# Designing a minibinder against a polyketide cyclase

The target is a polyketide cyclase from Luteolibacter luteus, or possibly one domain of it.

Target sequence: MEAGWSLSFVRLEALLRDLREIVTSRVFPAPRAVLFEAFRNPQQLVSWWGPKGFRNTFDVFEPKSGGRWRFTMHGPNGTCYPNEKDFIAVVPEERIVFKHIDPVHGFRMTMIYQDEAGGTRLTWRMRFESEEQSAKMADLIAEKNEENFDRLEEHLMHSGMLAG

Starting binder: MLTPEQREAFKEFVREQKELARIALARGKDTPFAEQVARFPNYDDDEALKTMVAGLLYSTELYRAVR

A model of the two together, with the target as the first chain:
Amino acid sequence: MEAGWSLSFVRLEALLRDLREIVTSRVFPAPRAVLFEAFRNPQQLVSWWGPKGFRNTFDVFEPKSGGRWRFTMHGPNGTCYPNEKDFIAVVPEERIVFKHIDPVHGFRMTMIYQDEAGGTRLTWRMRFESEEQSAKMADLIAEKNEENFDRLEEHLMHSGMLAG
Amino acid sequence: MLTPEQREAFKEFVREQKELARIALARGKDTPFAEQVARFPNYDDDEALKTMVAGLLYSTELYRAVR
Repeated sequence: MEAGWSLSFVRLEALLRDLREIVTSRVFPAPRAVLFEAFRNPQQLVSWWGPKGFRNTFDVFEPKSGGRWRFTMHGPNGTCYPNEKDFIAVVPEERIVFKHIDPVHGFRMTMIYQDEAGGTRLTWRMRFESEEQSAKMADLIAEKNEENFDRLEEHLMHSGMLAG
Repeated sequence: MLTPEQREAFKEFVREQKELARIALARGKDTPFAEQVARFPNYDDDEALKTMVAGLLYSTELYRAVR
């Protein structure tokens, strides 16, 4: 319930609305190189990308400036969701930027890798082209991005890549 | 957990996507995705609804098919 919350929460909510961004951030116990490779390597990325219950099949994956990313997300009920993204920037161990291509639901994703507390802080900044769409879906998107981070952490753990 | 307002907004989003799919099919732009979306059920289960909305929100093909 936002009403009756502290003044700090009211101020934070206003800032987020003004920026049109949904931000998800977590410290992973692994070096930047390990986390960056988990995205850059399509054999790894297919295993953790997307919300809980989704699977991936990649058709095109060119993680470089101007590269394309064309794939299908398979929902837990068998529905196949086609997906098109274009990479804007891929700076090793530092930053990945891509656009999700859609006339109505387009967004820019900026992934930032920073050393922190003996591990890596990974931050996803999602900026929707439509402020209305971002406001309507913000809670869902934040929830699904946390699920995606859970899947990344699980992937690293099961692959023996976490530093501990 | 969805609030009543969130649940109605998500159901409205799904109805809009289903209408876009039906328009695409009526214009002869038959795709497997449009056929799937046109037949989406009306879920009352919040987790199923959230999953469907997330998949639709991240997909690319449907809006193009109606342009």

All structures and binding effects here, however plausible, are computed rather than measured.

Step 1. The binder takes valine in place of Gly55, which grazes the target's Phe54 and Tyr81, and tyrosine in place of Thr60, a loop residue hydrogen-bonded to the backbone of the target's Pro82 and Glu84. This variant is predicted to bind far less avidly than the starting design, which remains the template. No reliable pose emerges. Both side chains grow, so crowding is plausible at either site.

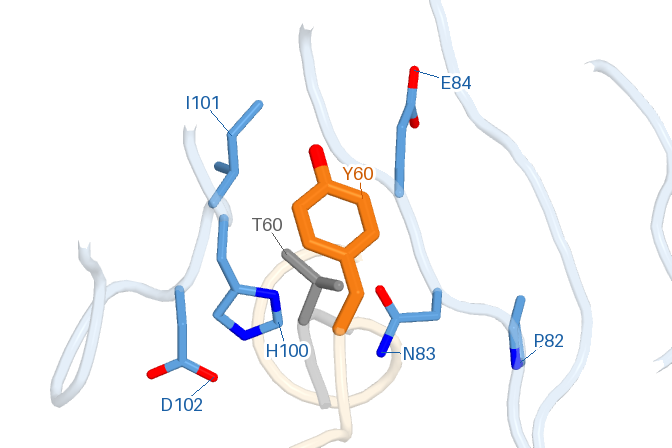
Tyrosine in place of Thr60 near the target's Pro82, Glu84 and Ile101, with the old side chain gray, the new one orange and target residues blue. Here and below, any dashes link polar atoms that lie close in one sampled model; the text counts only contacts that most of the models share.

Step 2. Valine goes in place of the binder's Glu61, a loop residue resting on the target's Pro82. With this replacement, the complex is predicted to be about as stable as before, and the template stays. Val61 finds no lasting partner, while the binder's Tyr58 picks up the target's Met126. The Glu61 contact appears dispensable.

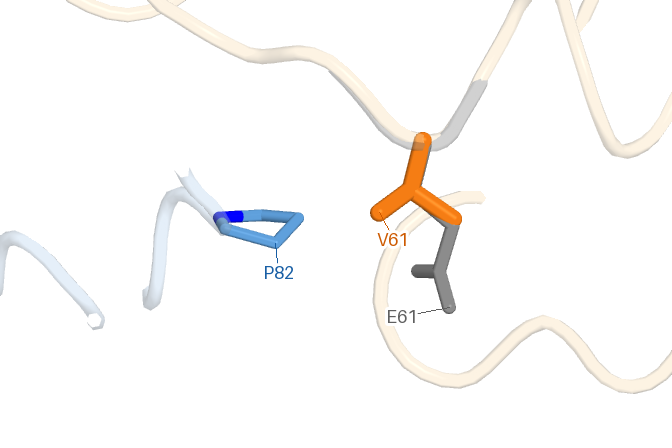
Valine in place of Glu61, with the target's Pro82.

Step 3. Aspartate goes in place of Thr51, which sits in the binder's third helix against the target's Phe54 and Pro76. Introduced into the template, it produces a predicted gain in binding and is carried forward. Asp51 keeps both contacts and adds a salt bridge to the target's Lys144. Its short side chain seems to supply a complementary charge without sacrificing fit.

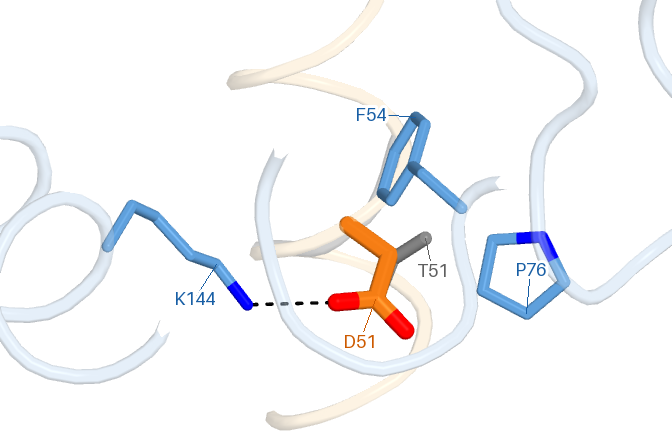
Aspartate in place of Thr51, with the target's Phe54, Pro76 and Lys144.

Step 4. The binder's first helix takes histidine in place of Gln17, which brushes the target's His105, and lysine in place of Arg22, which has no regular partner. The variant is predicted to bind more avidly, and both replacements join the template. His17 hydrogen-bonds to His105, Lys22 stays clear of the target, and the binder's Gln36 gains a hydrogen bond to the backbone of the target's Gly78. These bonds may account for the gain, though neither replacement is tested alone.

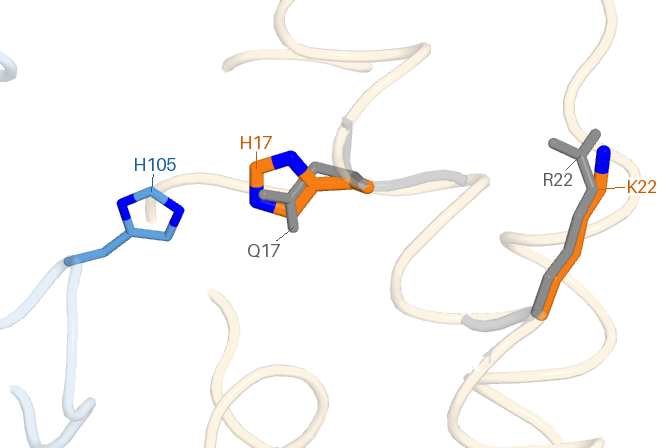
Histidine in place of Gln17 and lysine in place of Arg22, with the target's His105.

Step 5. The binder's loop takes tyrosine in place of Ser59, which touches the target's Tyr81 and bonds through its backbone to His100, and proline in place of Thr60, which pairs with the target's Pro82 backbone. With both, the complex is expected to be far less stable, so neither is kept. The model settles on no dependable pose. Proline lacks a backbone amide hydrogen to donate, and tyrosine may be too large; either could disrupt the loop.

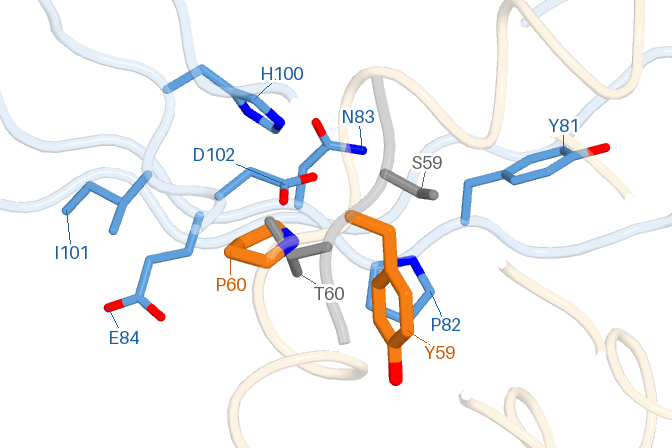
Tyrosine in place of Ser59 and proline in place of Thr60, near the target's Tyr81, Pro82 and His100.

Step 6. Tyrosine goes in place of Met52, a third-helix binder residue that only skims the target's Tyr81. It produces no net change in predicted binding, and the template stands. The ring lies against the target's Asn77, suggesting there is room for bulk here but little reward.

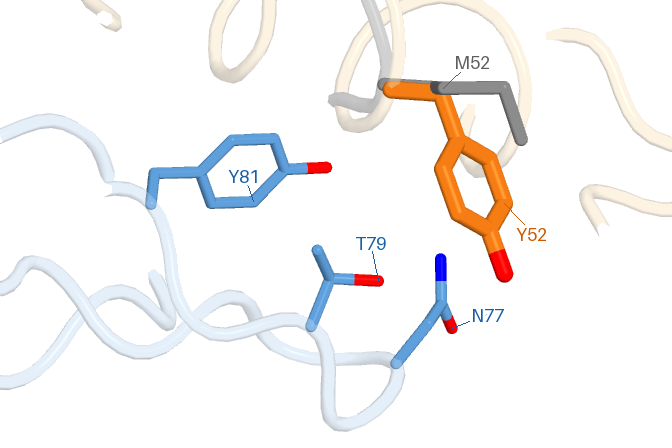
Tyrosine in place of Met52, with the target's Asn77, Thr79 and Tyr81.

Step 7. Leucine goes in place of Val66, in the binder's last helix and out of regular reach of the target. The variant is expected to bind less avidly and is dropped. Leu66 makes no lasting contact either. The binder's Gln36 loses its bond to the target's Gly78, but the contacts do not explain why.

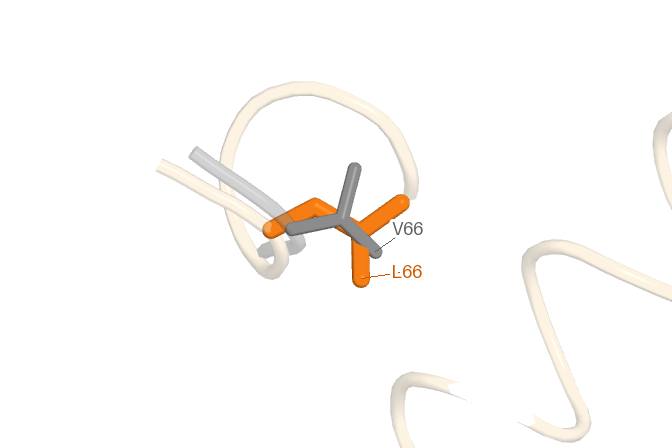
Leucine in place of Val66, with no target residue close enough to draw.

Step 8. The binder takes tryptophan in place of Phe10, which lies on the target's Met137 and Leu140, and glutamate in place of Leu57, which nestles against the target's His105, Met137 and Ile141. Given both, the modelled complex is far less stable, and the template is retained. No convincing pose forms. Burying a charge in this greasy patch is probably costly, though the larger ring may also interfere.

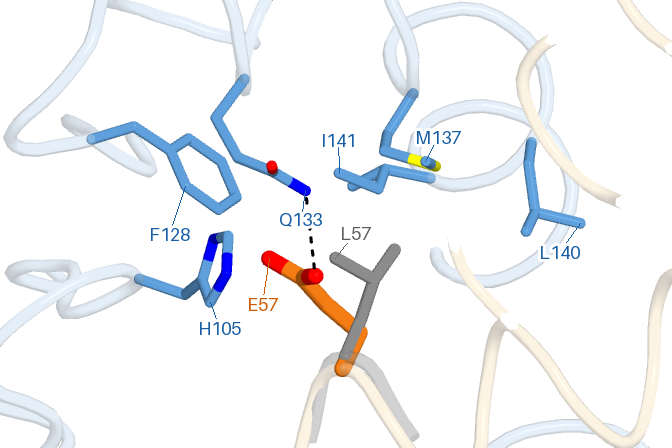
Glutamate in place of Leu57, near the target's His105, Met137 and Ile141.

Step 9. The binder takes isoleucine in place of Asp51, the partner of the target's Lys144, and isoleucine in place of Tyr58, which contacts the target's Pro51 and Phe107 and bonds through its backbone to Asn83 and His100. Together they produce a large predicted loss in binding and are discarded. Ile51 still touches the target's Phe54 and Pro76 but cannot form the salt bridge. Ile58 shifts to the target's Met73, keeping only the Asn83 bond, and the binder's Leu56 and Ser59 also lose contacts. The missing charge and the missing ring could both matter.

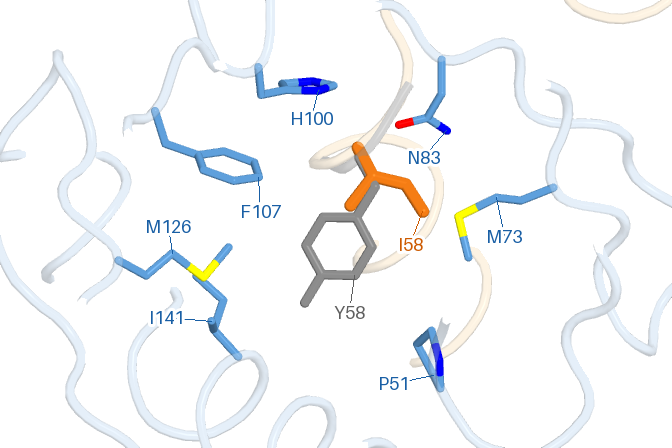
Isoleucine in place of Tyr58, near the target's Pro51, Met73 and Phe107.

Step 10. The binder takes aspartate in place of His17, which bonds to the target's His105, and serine in place of Asp51, which meets the target's Phe54, Pro76 and Lys144. This variant is predicted to bind far less avidly, so the template holds. Asp17 scarcely reaches His105, and Ser51 retains only Pro76. Losing the hydrogen bond, the salt bridge and some packing together probably explains the drop.

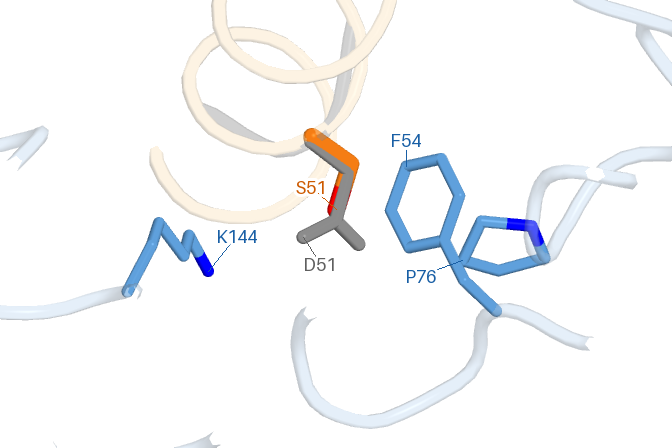
Serine in place of Asp51, with the target's Phe54, Pro76 and Lys144.

Step 11. Aspartate goes in place of the binder's Ser59, beside the target's Tyr81 and His100. With it, the complex is predicted to be far less stable, and serine stays. Asp59 makes only glancing contacts, including one with the target's Asp102, and the backbone bond to His100 passes to the binder's Leu57. A larger side chain carrying a charge near another acid may unsettle the loop.

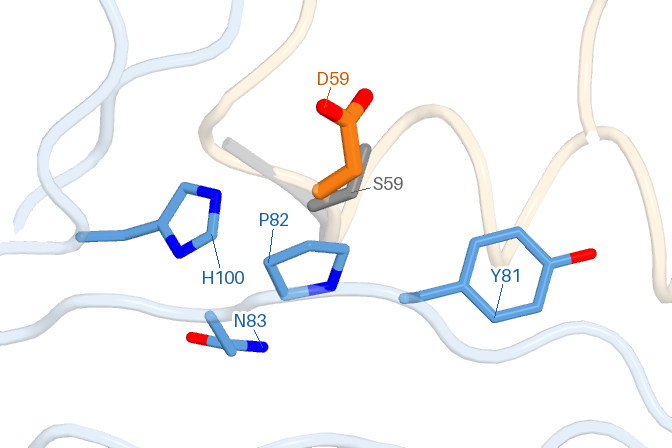
Aspartate in place of Ser59, with the target's Tyr81, Pro82, Asn83 and His100.

Step 12. The binder takes leucine in place of Phe10, which covers the target's Met137 and Leu140, and phenylalanine in place of Tyr58, which lies against the target's Pro51 and Phe107. The pair produces no net change in computed binding and is not adopted. Leu10 reaches only Met137. Phe58 keeps Phe107 and the backbone bond to the target's Asn83, gives up Pro51 and His100, and gains Met126. The tyrosine hydroxyl seems optional, at least in this pairing.

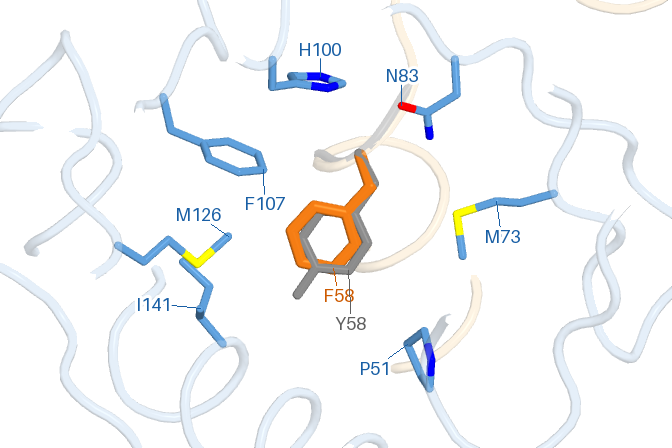
Phenylalanine in place of Tyr58, near the target's Pro51, Phe107 and Met126.

Step 13. Methionine goes in place of the binder's Gly55, which lightly touches the target's Phe54 and Tyr81. The variant is expected to bind far less avidly and is set aside. The binder docks differently, with Met55 against the target's Ile112 and Gln114. Consistent with the valine variant in step 1, the original pose seems to leave little room for a side chain here.

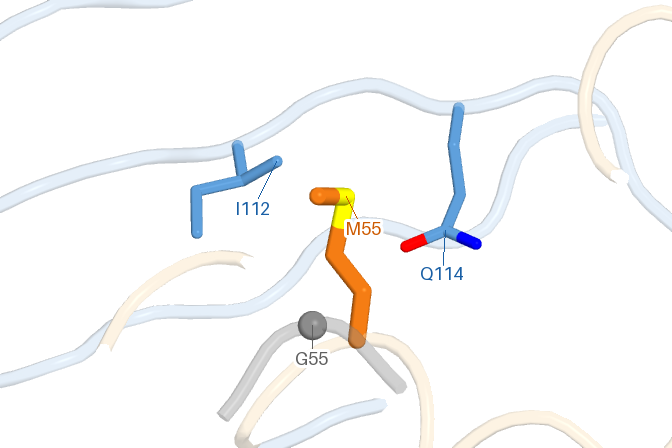
Methionine in place of Gly55, with the target's Ile112 and Gln114 and the old binder overlaid on the new pose.

Step 14. The binder's third helix takes serine in place of Val53, which contacts the target's Met137 and Leu140, and tyrosine in place of Leu56, which leans on the target's Tyr81. With both, the complex is expected to be less stable, and the template is unchanged. Ser53 all but loses its partners. Tyr56 keeps Tyr81, but the binder's Phe33 leaves the target's Tyr81 and Pro82. Thinner hydrophobic packing, displacement by the new ring, or both may be responsible.

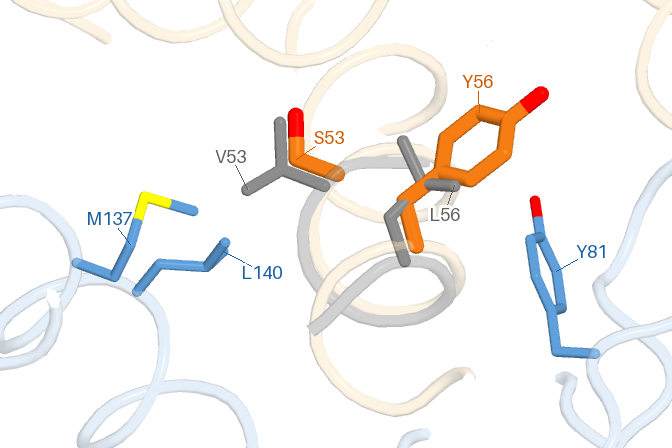
Serine in place of Val53 and tyrosine in place of Leu56, with the target's Tyr81, Met137 and Leu140.

Step 15. Methionine goes in place of Phe33, which sits in the binder's second helix over the target's Thr79, Tyr81 and Pro82. Predicted binding shows no net change, so phenylalanine remains. Met33 holds Tyr81 and Pro82 and trades Thr79 for Cys80. A flexible hydrophobic chain apparently serves as well as a ring.

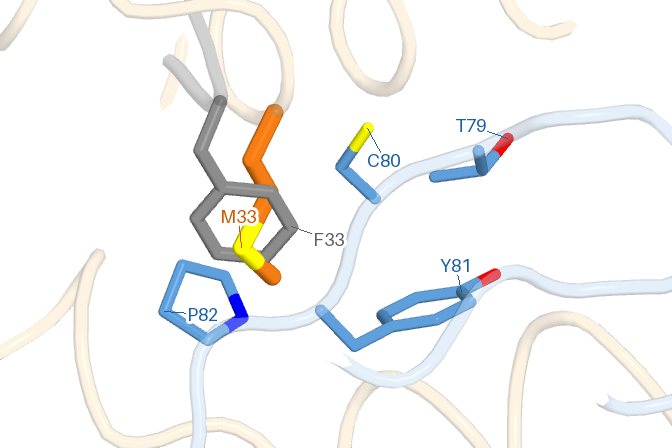
Methionine in place of Phe33, with the target's Thr79, Cys80, Tyr81 and Pro82.

Step 16. Glutamine goes in place of the binder's Leu57, which fits against the target's His105, Met137 and Ile141. This variant is predicted to bind less avidly, and leucine is kept. Gln57 hydrogen-bonds to His105 but loses Met137 and Ile141. The polar bond apparently cannot repay the lost hydrophobic contact, in keeping with the glutamate variant in step 8.

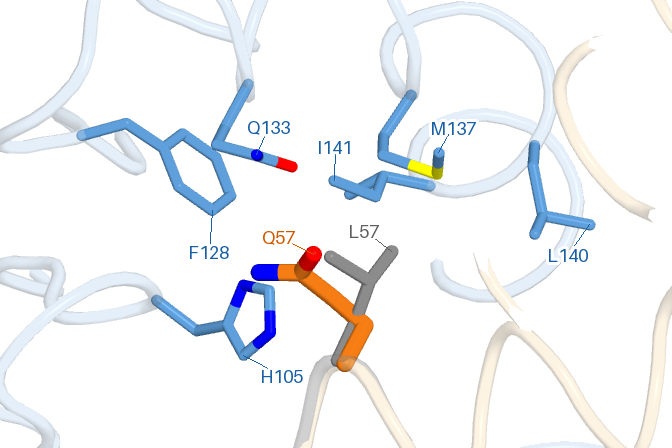
Glutamine in place of Leu57, near the target's His105, Met137 and Ile141.

The best design is the template from step 4. It carries His17, Lys22 and Asp51 and is predicted to bind far better than the starting design.

Final binder: MLTPEQREAFKEFVREHKELAKIALARGKDTPFAEQVARFPNYDDDEALKDMVAGLLYSTELYRAVR

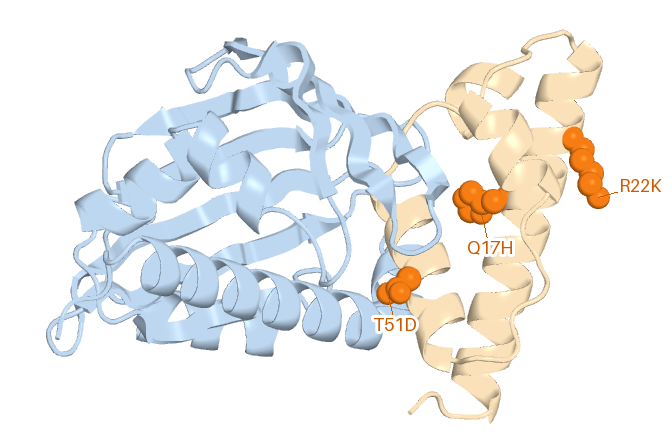
The final complex, with the target pale blue, the binder pale orange and the side chains of His17, Lys22 and Asp51 as orange spheres.

The predictions favor a binder that covers the target's Met137, Leu140 and Ile141 with hydrophobic side chains: leucine at 57, supported by positions 10 and 53. They also favor an aromatic ring at binder position 58 against the target's Phe107, and phenylalanine or methionine at 33 over the target's Tyr81 and Pro82. Around that packing, aspartate at 51 pairs with the target's Lys144, the only replacement predicted to help on its own. Histidine at 17 bonds to the target's His105, though its benefit is seen only alongside Lys22.

The models prefer keeping the binder's Gly55, Ser59 and Thr60, where it fits closely and its loop bonds to the target, although Thr60 is never changed alone. Binder positions 52 and 61 look more forgiving. The things to avoid are bulk at 55, an acid at 59 and polar side chains at 57, and even a mild change away from the interface, such as leucine at 66, can carry a predicted cost.